# Side-chain substitutions in a minibinder against a Paenibacillus DUF1835 protein

The starting design was a 68-residue, three-helix minibinder, modelled with its first two helices lying against a DUF1835 domain-containing protein from Paenibacillus.

Target sequence: MDTHIHILCGDSFGGSVKQVLKEFGWTDTHKLIILRENYAIGPLEQLDTPVGRKLRSDWFRQNITENYNVSYDCEEEYTELLDNLEQISAQAKIIIWTGSNASEQAGLRLAVHLLGNRQNEIIVCDACAICEELFNRPDAYINYYHSGEIPSDKLREALLRISDGSRLTAVDIARLSQEWKEITRQSSVLRIWHEDIVLEVPADYYDSYLLEKLDSLQPPPGDDGFLKSARLVGEALGYCEQYVGDAYFEYRVRELIYSGVLEIKGVPTAMRFYSIRRRKG

Starting design: MEVDEGDIFREAYEEGLPLAEAIDPDLETDALAELARALLREPSREGTLREQVDTLIAAVVAEVRDRR

Structure prediction before any mutation:
């Protein structure tokens, strides 16, 4: 008998929630539906249709080389999501977890859109904001950019505060569903969270940032100015204030190689197997 | 001497990738990055850059094992 259905983004966050539910002894009444995709990247145009889902699948297959959903099939993921949502009991409370990033905000809008005219109570919770409120101190300040960044020990307290979440009105549901429809008209492969908007940006939005970070790094001695791609990607992740994902940064590093801005040493099968430098003039 | 959080993250991410793959070959690199960032931003980090990197890597590896 399911009393609570948690809809959330990402396997890391899902794993943490599963662990806490097990520790609470709630696994018989609390179930998860995990949106496994990163909606900050890749096409979302016409995603409600098989044509749009094929476009997204093809884009990932063509452009994302990290061992991240290598068997990814958007149609399969979408069909599984629909099946899981259809199985939600009419009596269950639906908890949608989100965060201040493009991926989770798009996931929230997708989930609300697909829930359609269901009469279930829907509560929206921001685990990052809850944990920041509970655990930040004047001498220890933590910003979480995605819910998957929360360790399970801290997540325990967020799950105890579900009743403090925002209960969606009919107006809220209509607005979020319409915002999903607007997202599916976007043709870009990259989004950021900016001023409460899932804002599309050009694919090369981070290219100058990546080049700046490359220039700030010291190559190892004896490598003729080359450094590993994973080192650049790690630098970019360490300082970026948007959740975008390492696979996207690695994709852009390869695009910079292909355009002749960077030189490569090695074979770009994964970020730890090749090195890069600025092309010498 | 101050140790930059970005430097700790970069070193731990780069060194942690093959370790995490050895423990869980299906682990997504985004999940590794998310975990490392959260654990880096826990209070009370002390020591040299190398010591803080080693501590972060150990914490990430332990958490990857616990989540399996």
């Amino acid at each position: 008998m399911d009393t609570h259905i948690h809809i959330l983004c990402g396997d890391s966050f899902g794993g943490s929630v599963k662990q806490v539910l097990k520790e609470f002894g709630w696994t018989d009444t609390h179930k998860l539906i995990i949106l496994r995709e990163n909606y900050a990247i890749g096409p979302l145009e016409q995603l409600d249709t098989p044509v749009g889902r094929k476009l997204r699948s093809d884009w990932f297959r063509q452009n994302i080389t990290e061992n991240y959903n290598v068997s990814y099939d958007c149609e399969e993921e979408y069909t599984e999501l629909l099946d899981n949502l259809e199985q939600i009991s009419a009596q269950a409370k639906i908890i949608i977890w989100t965060g201040s990033n493009a991926s989770e905000q798009a996931g929230l809008r997708l989930a609300v859109h697909l829930l359609g005219n269901r009469q279930n109570e829907i509560i929206v919770c921001d685990a990052c904001a809850i944990c920041e409120e509970l655990f930040n101190r004047p001498d220890a300040y933590i910003n979480y950019y995605h819910s998957g960044e929360i360790p399970s020990d801290k997540l325990r307290e967020a799950l105890l505060r579900i009743s403090d979440g925002s209960r969606l009105t009919a107006v809220d549901i209509a607005r979020l569903s319409q915002e999903w429809k607007e997202i599916t008209r976007q043709s870009s492969v990259l989004r950021i969270w900016h001023e409460d908007i899932v804002l599309e940006v050009p694919a090369d939005y981070y290219d100058s940032y990546l080049l700046e970070k490359l220039d700030s790094l010291q190559p190892p001695p004896g490598d003729d100015g080359f450094l590993k791609s994973a080192r650049l990607v790690g630098e970019a992740l360490g300082y970026c204030e948007q959740y975008v994902g390492d696979a996207y940064f690695e994709y852009r590093v390869r695009e910079l190689i292909y355009s002749g801005v960077l030189e490569i040493k090695g074979v770009p099968t994964a970020m730890r197997f090749y090195s890069i430098r600025r092309r010498k003039g | 001497m101050e140790v930059d959080e970005g430097d700790i993250f970069r070193e731990a991410y780069e060194e942690g990738l093959p370790l995490a793959e050895a423990i869980d070959p299906d682990l997504e690199t985004d999940a590794l990055a998310e975990l490392a960032r959260a654990l880096l931003r826990e209070p009370s980090r002390e020591g040299t850059l190398r010591e803080q990197v080693d501590t972060l890597i150990a914490a990430v590896v332990a958490e990857v094992r616990d989540r399996r």

On binder helix 1, Phe9 and Tyr13 rested around target Leu237, while Arg10, Glu11, Glu14 and Glu21 formed salt bridges with the target. Helix 2 ran from target Asp246 toward the loop containing His146, Gly148 and Glu149. All structures and outcomes here come from a structure prediction model, not from measurement, and real binding may differ.

## Round 1: T29K and E34T

T29K and E34T on the binder sent predicted binding far below that of the starting design. On helix 2, Thr29 had hydrogen-bonded to target Asp246, and Glu34 to target Tyr243. The variant could not be placed reliably, so its contacts and each substitution's share of the loss were unknown. The start remained the working design.

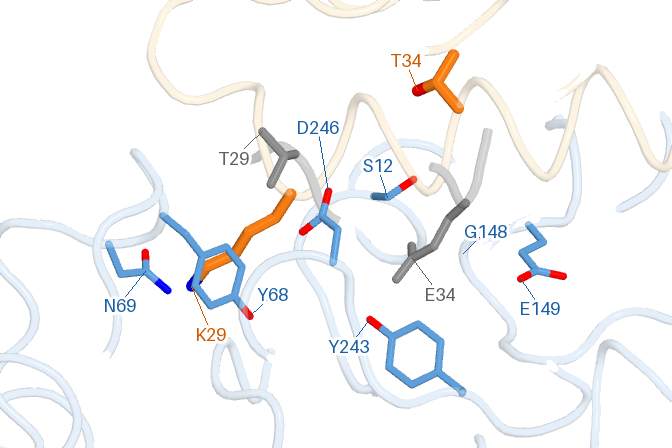
T29K and E34T overlaid on the earlier pose, with old side chains gray, new ones orange, and target residues, including Tyr243 and Asp246, blue. Throughout, dashed lines are the polar contacts of just the one model drawn; a bond that most other predictions lack is treated as absent in the text.

## Round 2: Y13K and E34N

With Y13K and E34N, modelled affinity fell steeply. Binder Tyr13 had lain against target Gly234, Leu237 and Met271 and hydrogen-bonded to Asp246, while binder Glu34 had reached target Tyr243. No dependable pose emerged. Lysine probably replaced the broad ring poorly, although E34N may also have contributed.

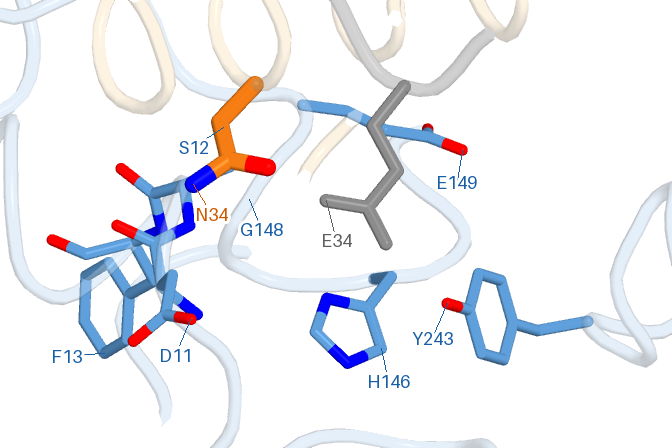
E34N on the earlier pose, near target His146, Gly148 and Tyr243.

## Round 3: E14Q and E28S

Next came E14Q and E28S, which improved predicted binding. Binder Gln14 kept a hydrogen bond to target Arg231 in place of the salt bridge. In the binder's loop, Glu28 had sat near the like-charged target Asp11, whereas Ser28 rested on target Asn67. Relief of that repulsion may explain the gain, though neither substitution was tested alone. This became the working design.

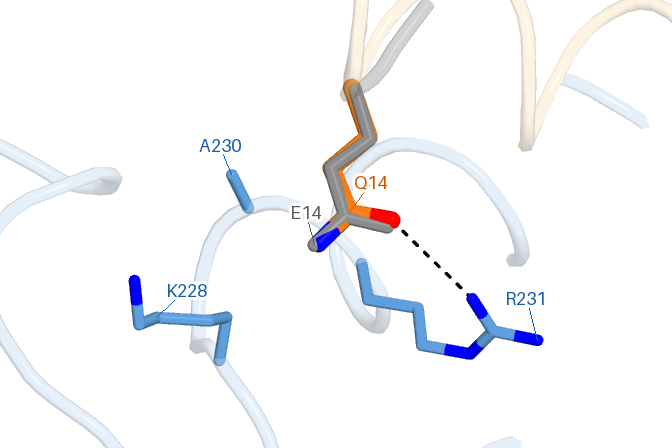
E14Q beside target Lys228, Ala230 and Arg231.

## Round 4: A38F

The A38F mutant showed greatly diminished computed binding. Ala38, on binder helix 2, had fitted against target Glu149 and Pro151, and with phenylalanine the model found no convincing arrangement. The space beside that loop was probably too small for a ring.

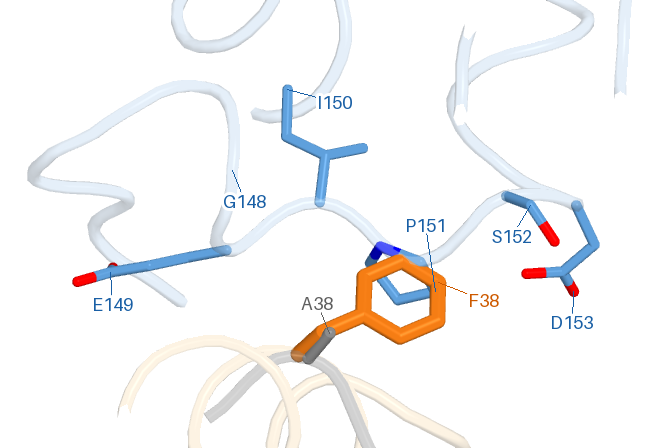
A38F on the earlier pose, facing target Glu149 and Pro151.

## Round 5: T29L and A38E

T29L and A38E took predicted binding far below the working design's. Binder Thr29 had hydrogen-bonded to target Asn67 and Asp246, which a leucine side chain cannot do, and Glu38 would have put an acid beside target Glu149. Either could have mattered, but the variant's placement was too uncertain to tell.

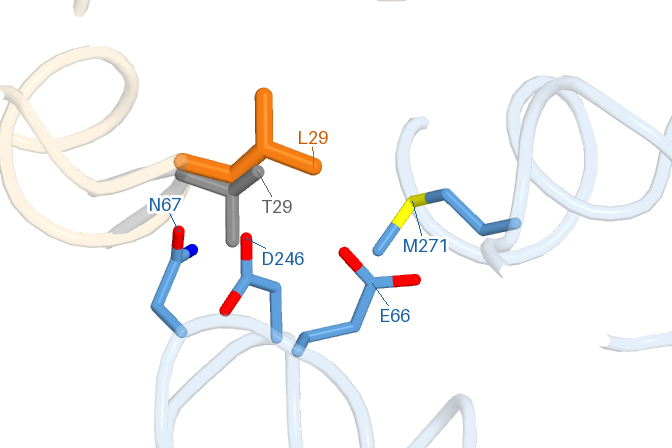
T29L on the earlier pose, near target Asn67 and Asp246.

## Round 6: A33Q and E42I

With A33Q and E42I, expected affinity dropped sharply. Binder Ala33 had only grazed target Leu237, and Glu42, in the loop after helix 2, had been near the like-charged target Asp153. These sparse contacts did not explain the loss, and no reliable new pose was available.

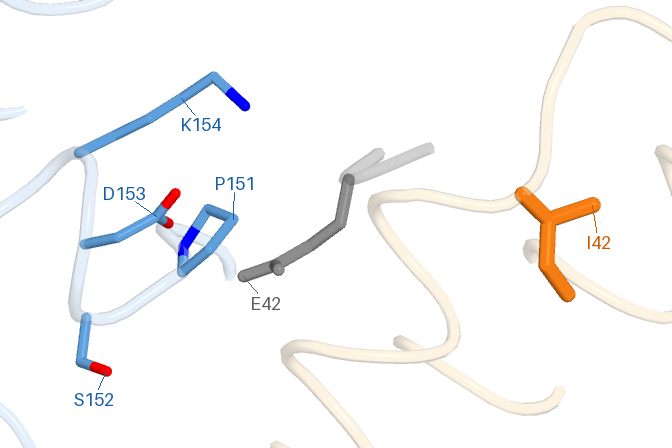
E42I on the earlier pose, near target Asp153 and Lys154.

## Round 7: Q14E and I57V

Then came Q14E and I57V, which strengthened modelled binding. Binder Glu14 regained its salt bridge with target Arg231, and binder Asp30 gained a backbone hydrogen bond to target Asp246. Position 57, on helix 3, had no lasting target contact before or after. The restored charge pair was a plausible cause, though an indirect effect of Val57 remained possible. Both were carried forward alongside Ser28.

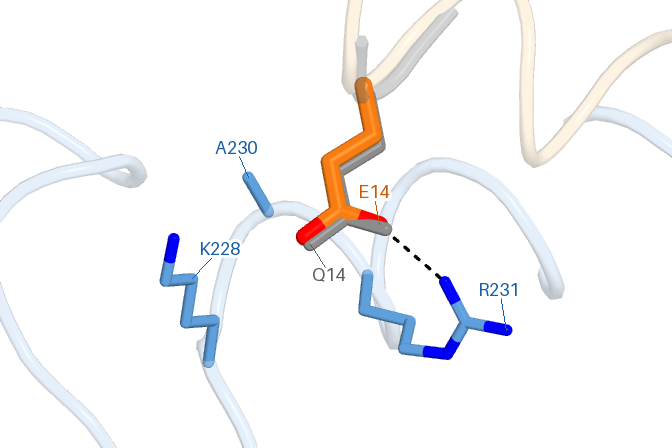
Q14E with target Lys228, Ala230 and Arg231.

## Round 8: E14M and E21Q

In the mutant with E14M and E21Q, predicted binding was much weaker. Binder Met14 lay against target Ala230 and Arg231 without the salt bridge, and Gln21 scarcely met target Arg272, formerly Glu21's partner. Helix 2 also lost hydrogen bonds to target Ser12 and Asp246. Neutral side chains seemed poor replacements for acids facing these arginines.

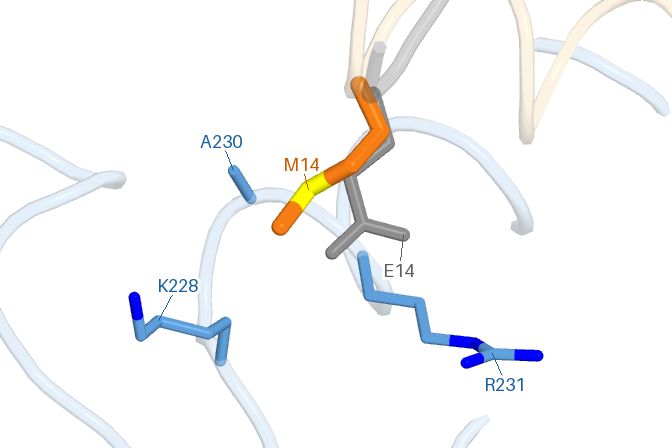
E14M beside target Ala230 and Arg231.

## Round 9: F9Y and Y13F

F9Y and Y13F on binder helix 1 brought computed binding far down, leaving no trustworthy pose. Phe9 had sat on target Leu237 and Gly238, where an added hydroxyl might fit badly. Y13F removed the hydroxyl suited to bonding with target Asp246. The two effects could not be separated.

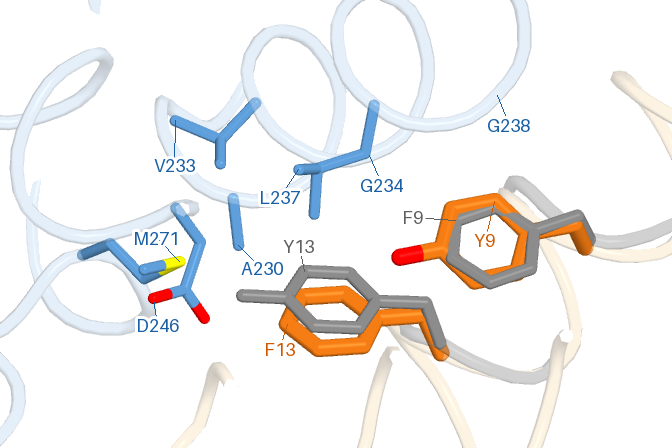
F9Y and Y13F on the earlier pose, with target Leu237, Gly238 and Asp246.

## Round 10: E21R and D30A

With E21R and D30A, predicted affinity fell a long way, and the binder's position became uncertain. Arg21 would have faced target Arg272 with a like charge in place of a salt bridge. Binder Asp30 had hydrogen-bonded to target Asn67 and the Asp246 backbone, so alanine may have sacrificed useful contacts even while removing a nearby acid.

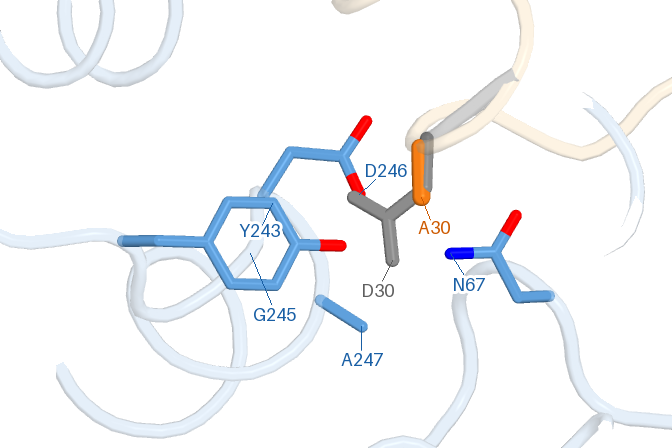
D30A on the earlier pose, near target Asn67, Gly245 and Asp246.

## Round 11: Y13F and E14A

This round combined Y13F and E14A, which greatly worsened modelled binding. Together they removed the binder groups that had hydrogen-bonded to target Asp246 and paired with target Arg231, and no clear pose resulted. Both variants containing Y13F had now fared badly, suggesting a role for the hydroxyl without isolating it.

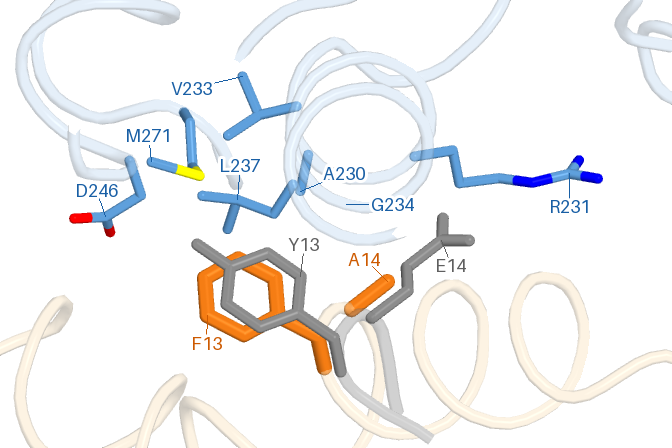
Y13F and E14A with target Arg231, Leu237 and Asp246.

## Round 12: E34D

The E34D mutant had enhanced predicted binding. Binder Glu34 had hydrogen-bonded to target Ser12 and Tyr243, whereas Asp34 bonded to Ser12 and His146, still resting on Gly148. Elsewhere, binder Arg41 gained contact with target Ile142, while Asp30 lost its bond to the target Asp246 backbone and Ala38 left target Glu149. The shorter acid apparently seated helix 2 better overall, and it joined the working design.

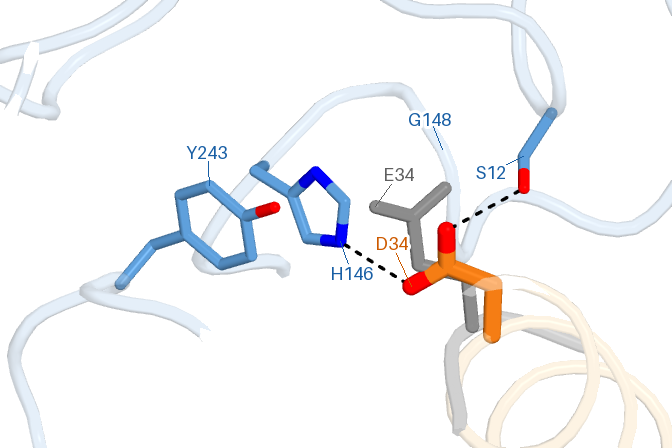
E34D among target Ser12, His146, Gly148 and Tyr243.

## Round 13: A20G

A20G on the binder lowered computed binding drastically, with no reliable placement. Ala20 had made no consistent target contact, so the interface offered no explanation. Glycine favors helices much less than alanine does and may have destabilized helix 1.

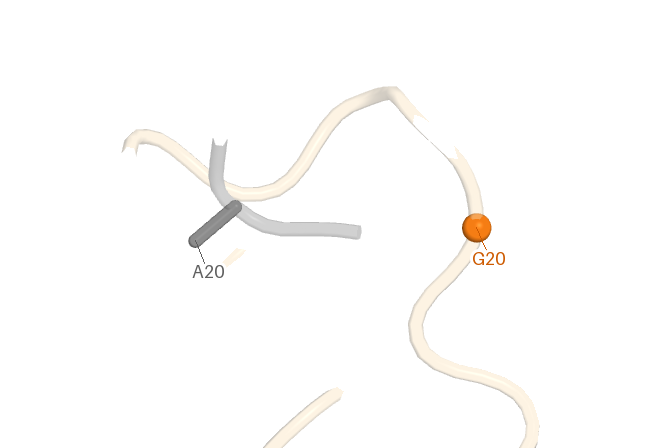
A20G on the earlier pose, with no target residue close enough to draw.

## Round 14: D4V and D7K

With D4V and D7K, expected affinity declined. Both binder aspartates had hydrogen-bonded to target Tyr239. Val4 lost steady contact, and Lys7 kept only its backbone bond. Removing an acid near target Glu235 apparently did not compensate, nor did new links from binder Val3 to target Tyr239 and binder Arg37 to target Glu149.

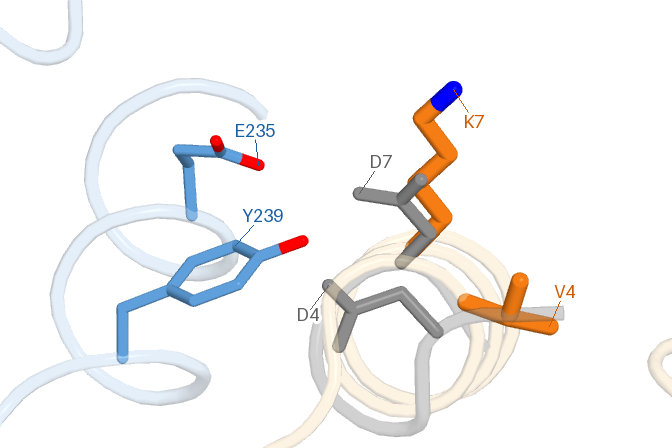
D4V and D7K near target Glu235 and Tyr239.

## Round 15: D34Y

Next was D34Y, which severely weakened predicted binding. Binder Asp34 had nestled against target Ser12 and Gly148 and bonded to Ser12 and His146, but the tyrosine variant had no well-defined pose. A bulky neutral ring probably could not occupy the site as the small acid did.

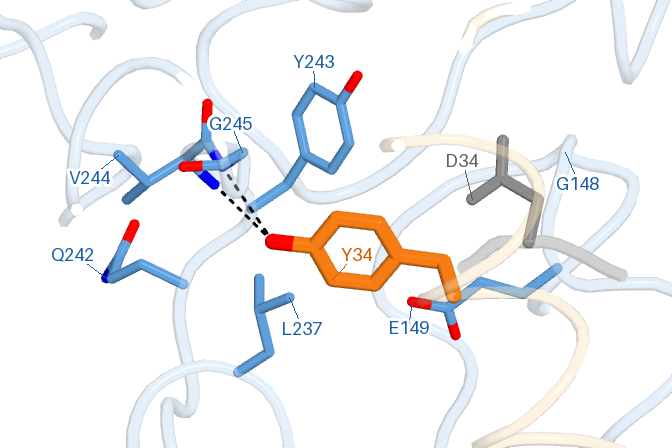
D34Y near target Gly148, Glu149 and Tyr243.

## Round 16: R10H and E11D

In the mutant with R10H and E11D, modelled binding was heavily diminished. Binder Arg10 had stretched along target Leu217 and Gly234 and paired with Glu235, while binder Glu11 had paired with target Arg231. The shorter replacements may have fallen short of these partners, though no credible pose was obtained to check this.

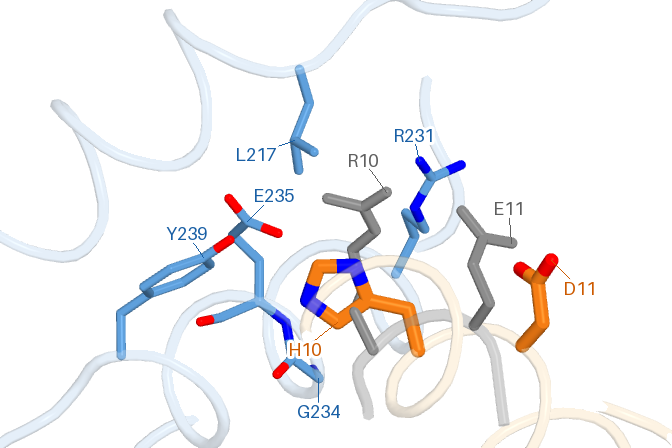
R10H and E11D with target Leu217, Arg231 and Glu235.

## Round 17: E14D and D34L

E14D and D34L left predicted binding far below the working design's. Binder Asp14 formed its salt bridge with target Lys228 instead of Arg231. Leu34 touched target Ser12, His146, Gly148, Glu149 and Tyr243 but lacked aspartate's hydrogen bonds, and some binder contacts with target Asn67 and Tyr239 disappeared. Broader packing apparently did not offset the altered polar contacts.

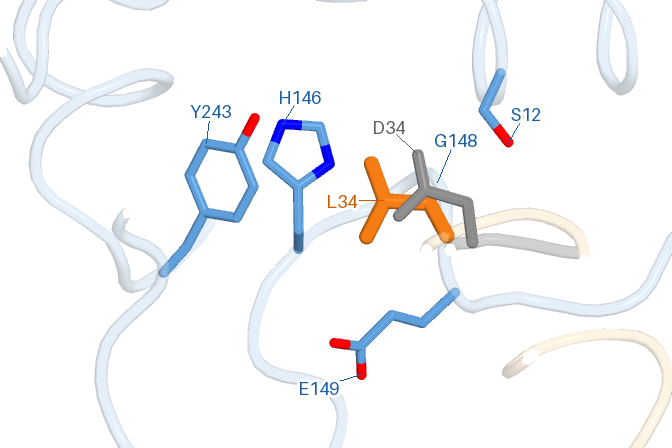
D34L among target Ser12, His146, Glu149 and Tyr243.

## What the predictions favored

The best design was that of round 12, which differed from the start by E28S, E34D and I57V. It was predicted to bind far better than the start, with a confidently modelled interface.

Final design: MEVDEGDIFREAYEEGLPLAEAIDPDLSTDALADLARALLREPSREGTLREQVDTLVAAVVAEVRDRR

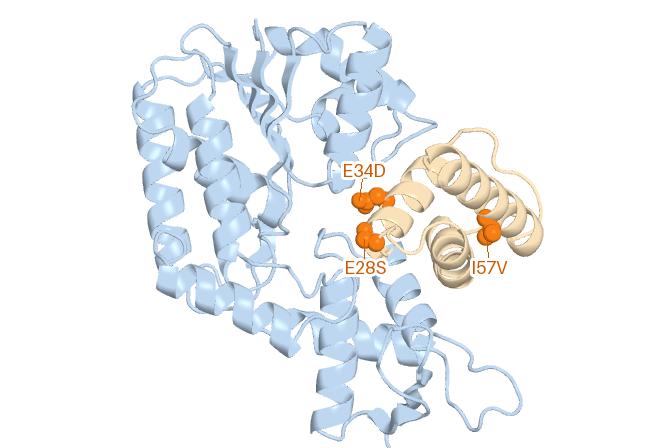
The final complex, with the target pale blue, the binder pale orange, and side chains that differ from the start as orange spheres.

On binder helix 1, the predictions favored Phe9 and Tyr13 around target Leu237, with the tyrosine also reaching Asp246. Long, complementary charged side chains surrounded them: binder Arg10 for target Glu235, Glu11 and Glu14 for target Arg231, and Glu21 for target Arg272. Aspartates at binder positions 4 and 7 engaged target Tyr239.

Around helix 2, they favored compact polar residues: binder Ser28, Thr29 and Asp30 near target Asn67 and Asp246, and Asp34 for target Ser12 and His146. Binder Arg37 and Arg41 contacted target Glu149 but were never varied.

Single substitutions gave the clearest guidance, favoring aspartate over glutamate at binder position 34 and arguing against tyrosine at 34, phenylalanine at 38 and glycine at 20. Paired substitutions suggested, less certainly, that a design should avoid shortening or neutralizing the salt-bridging residues of helix 1 and avoid trading hydrogen bonds for hydrophobic bulk.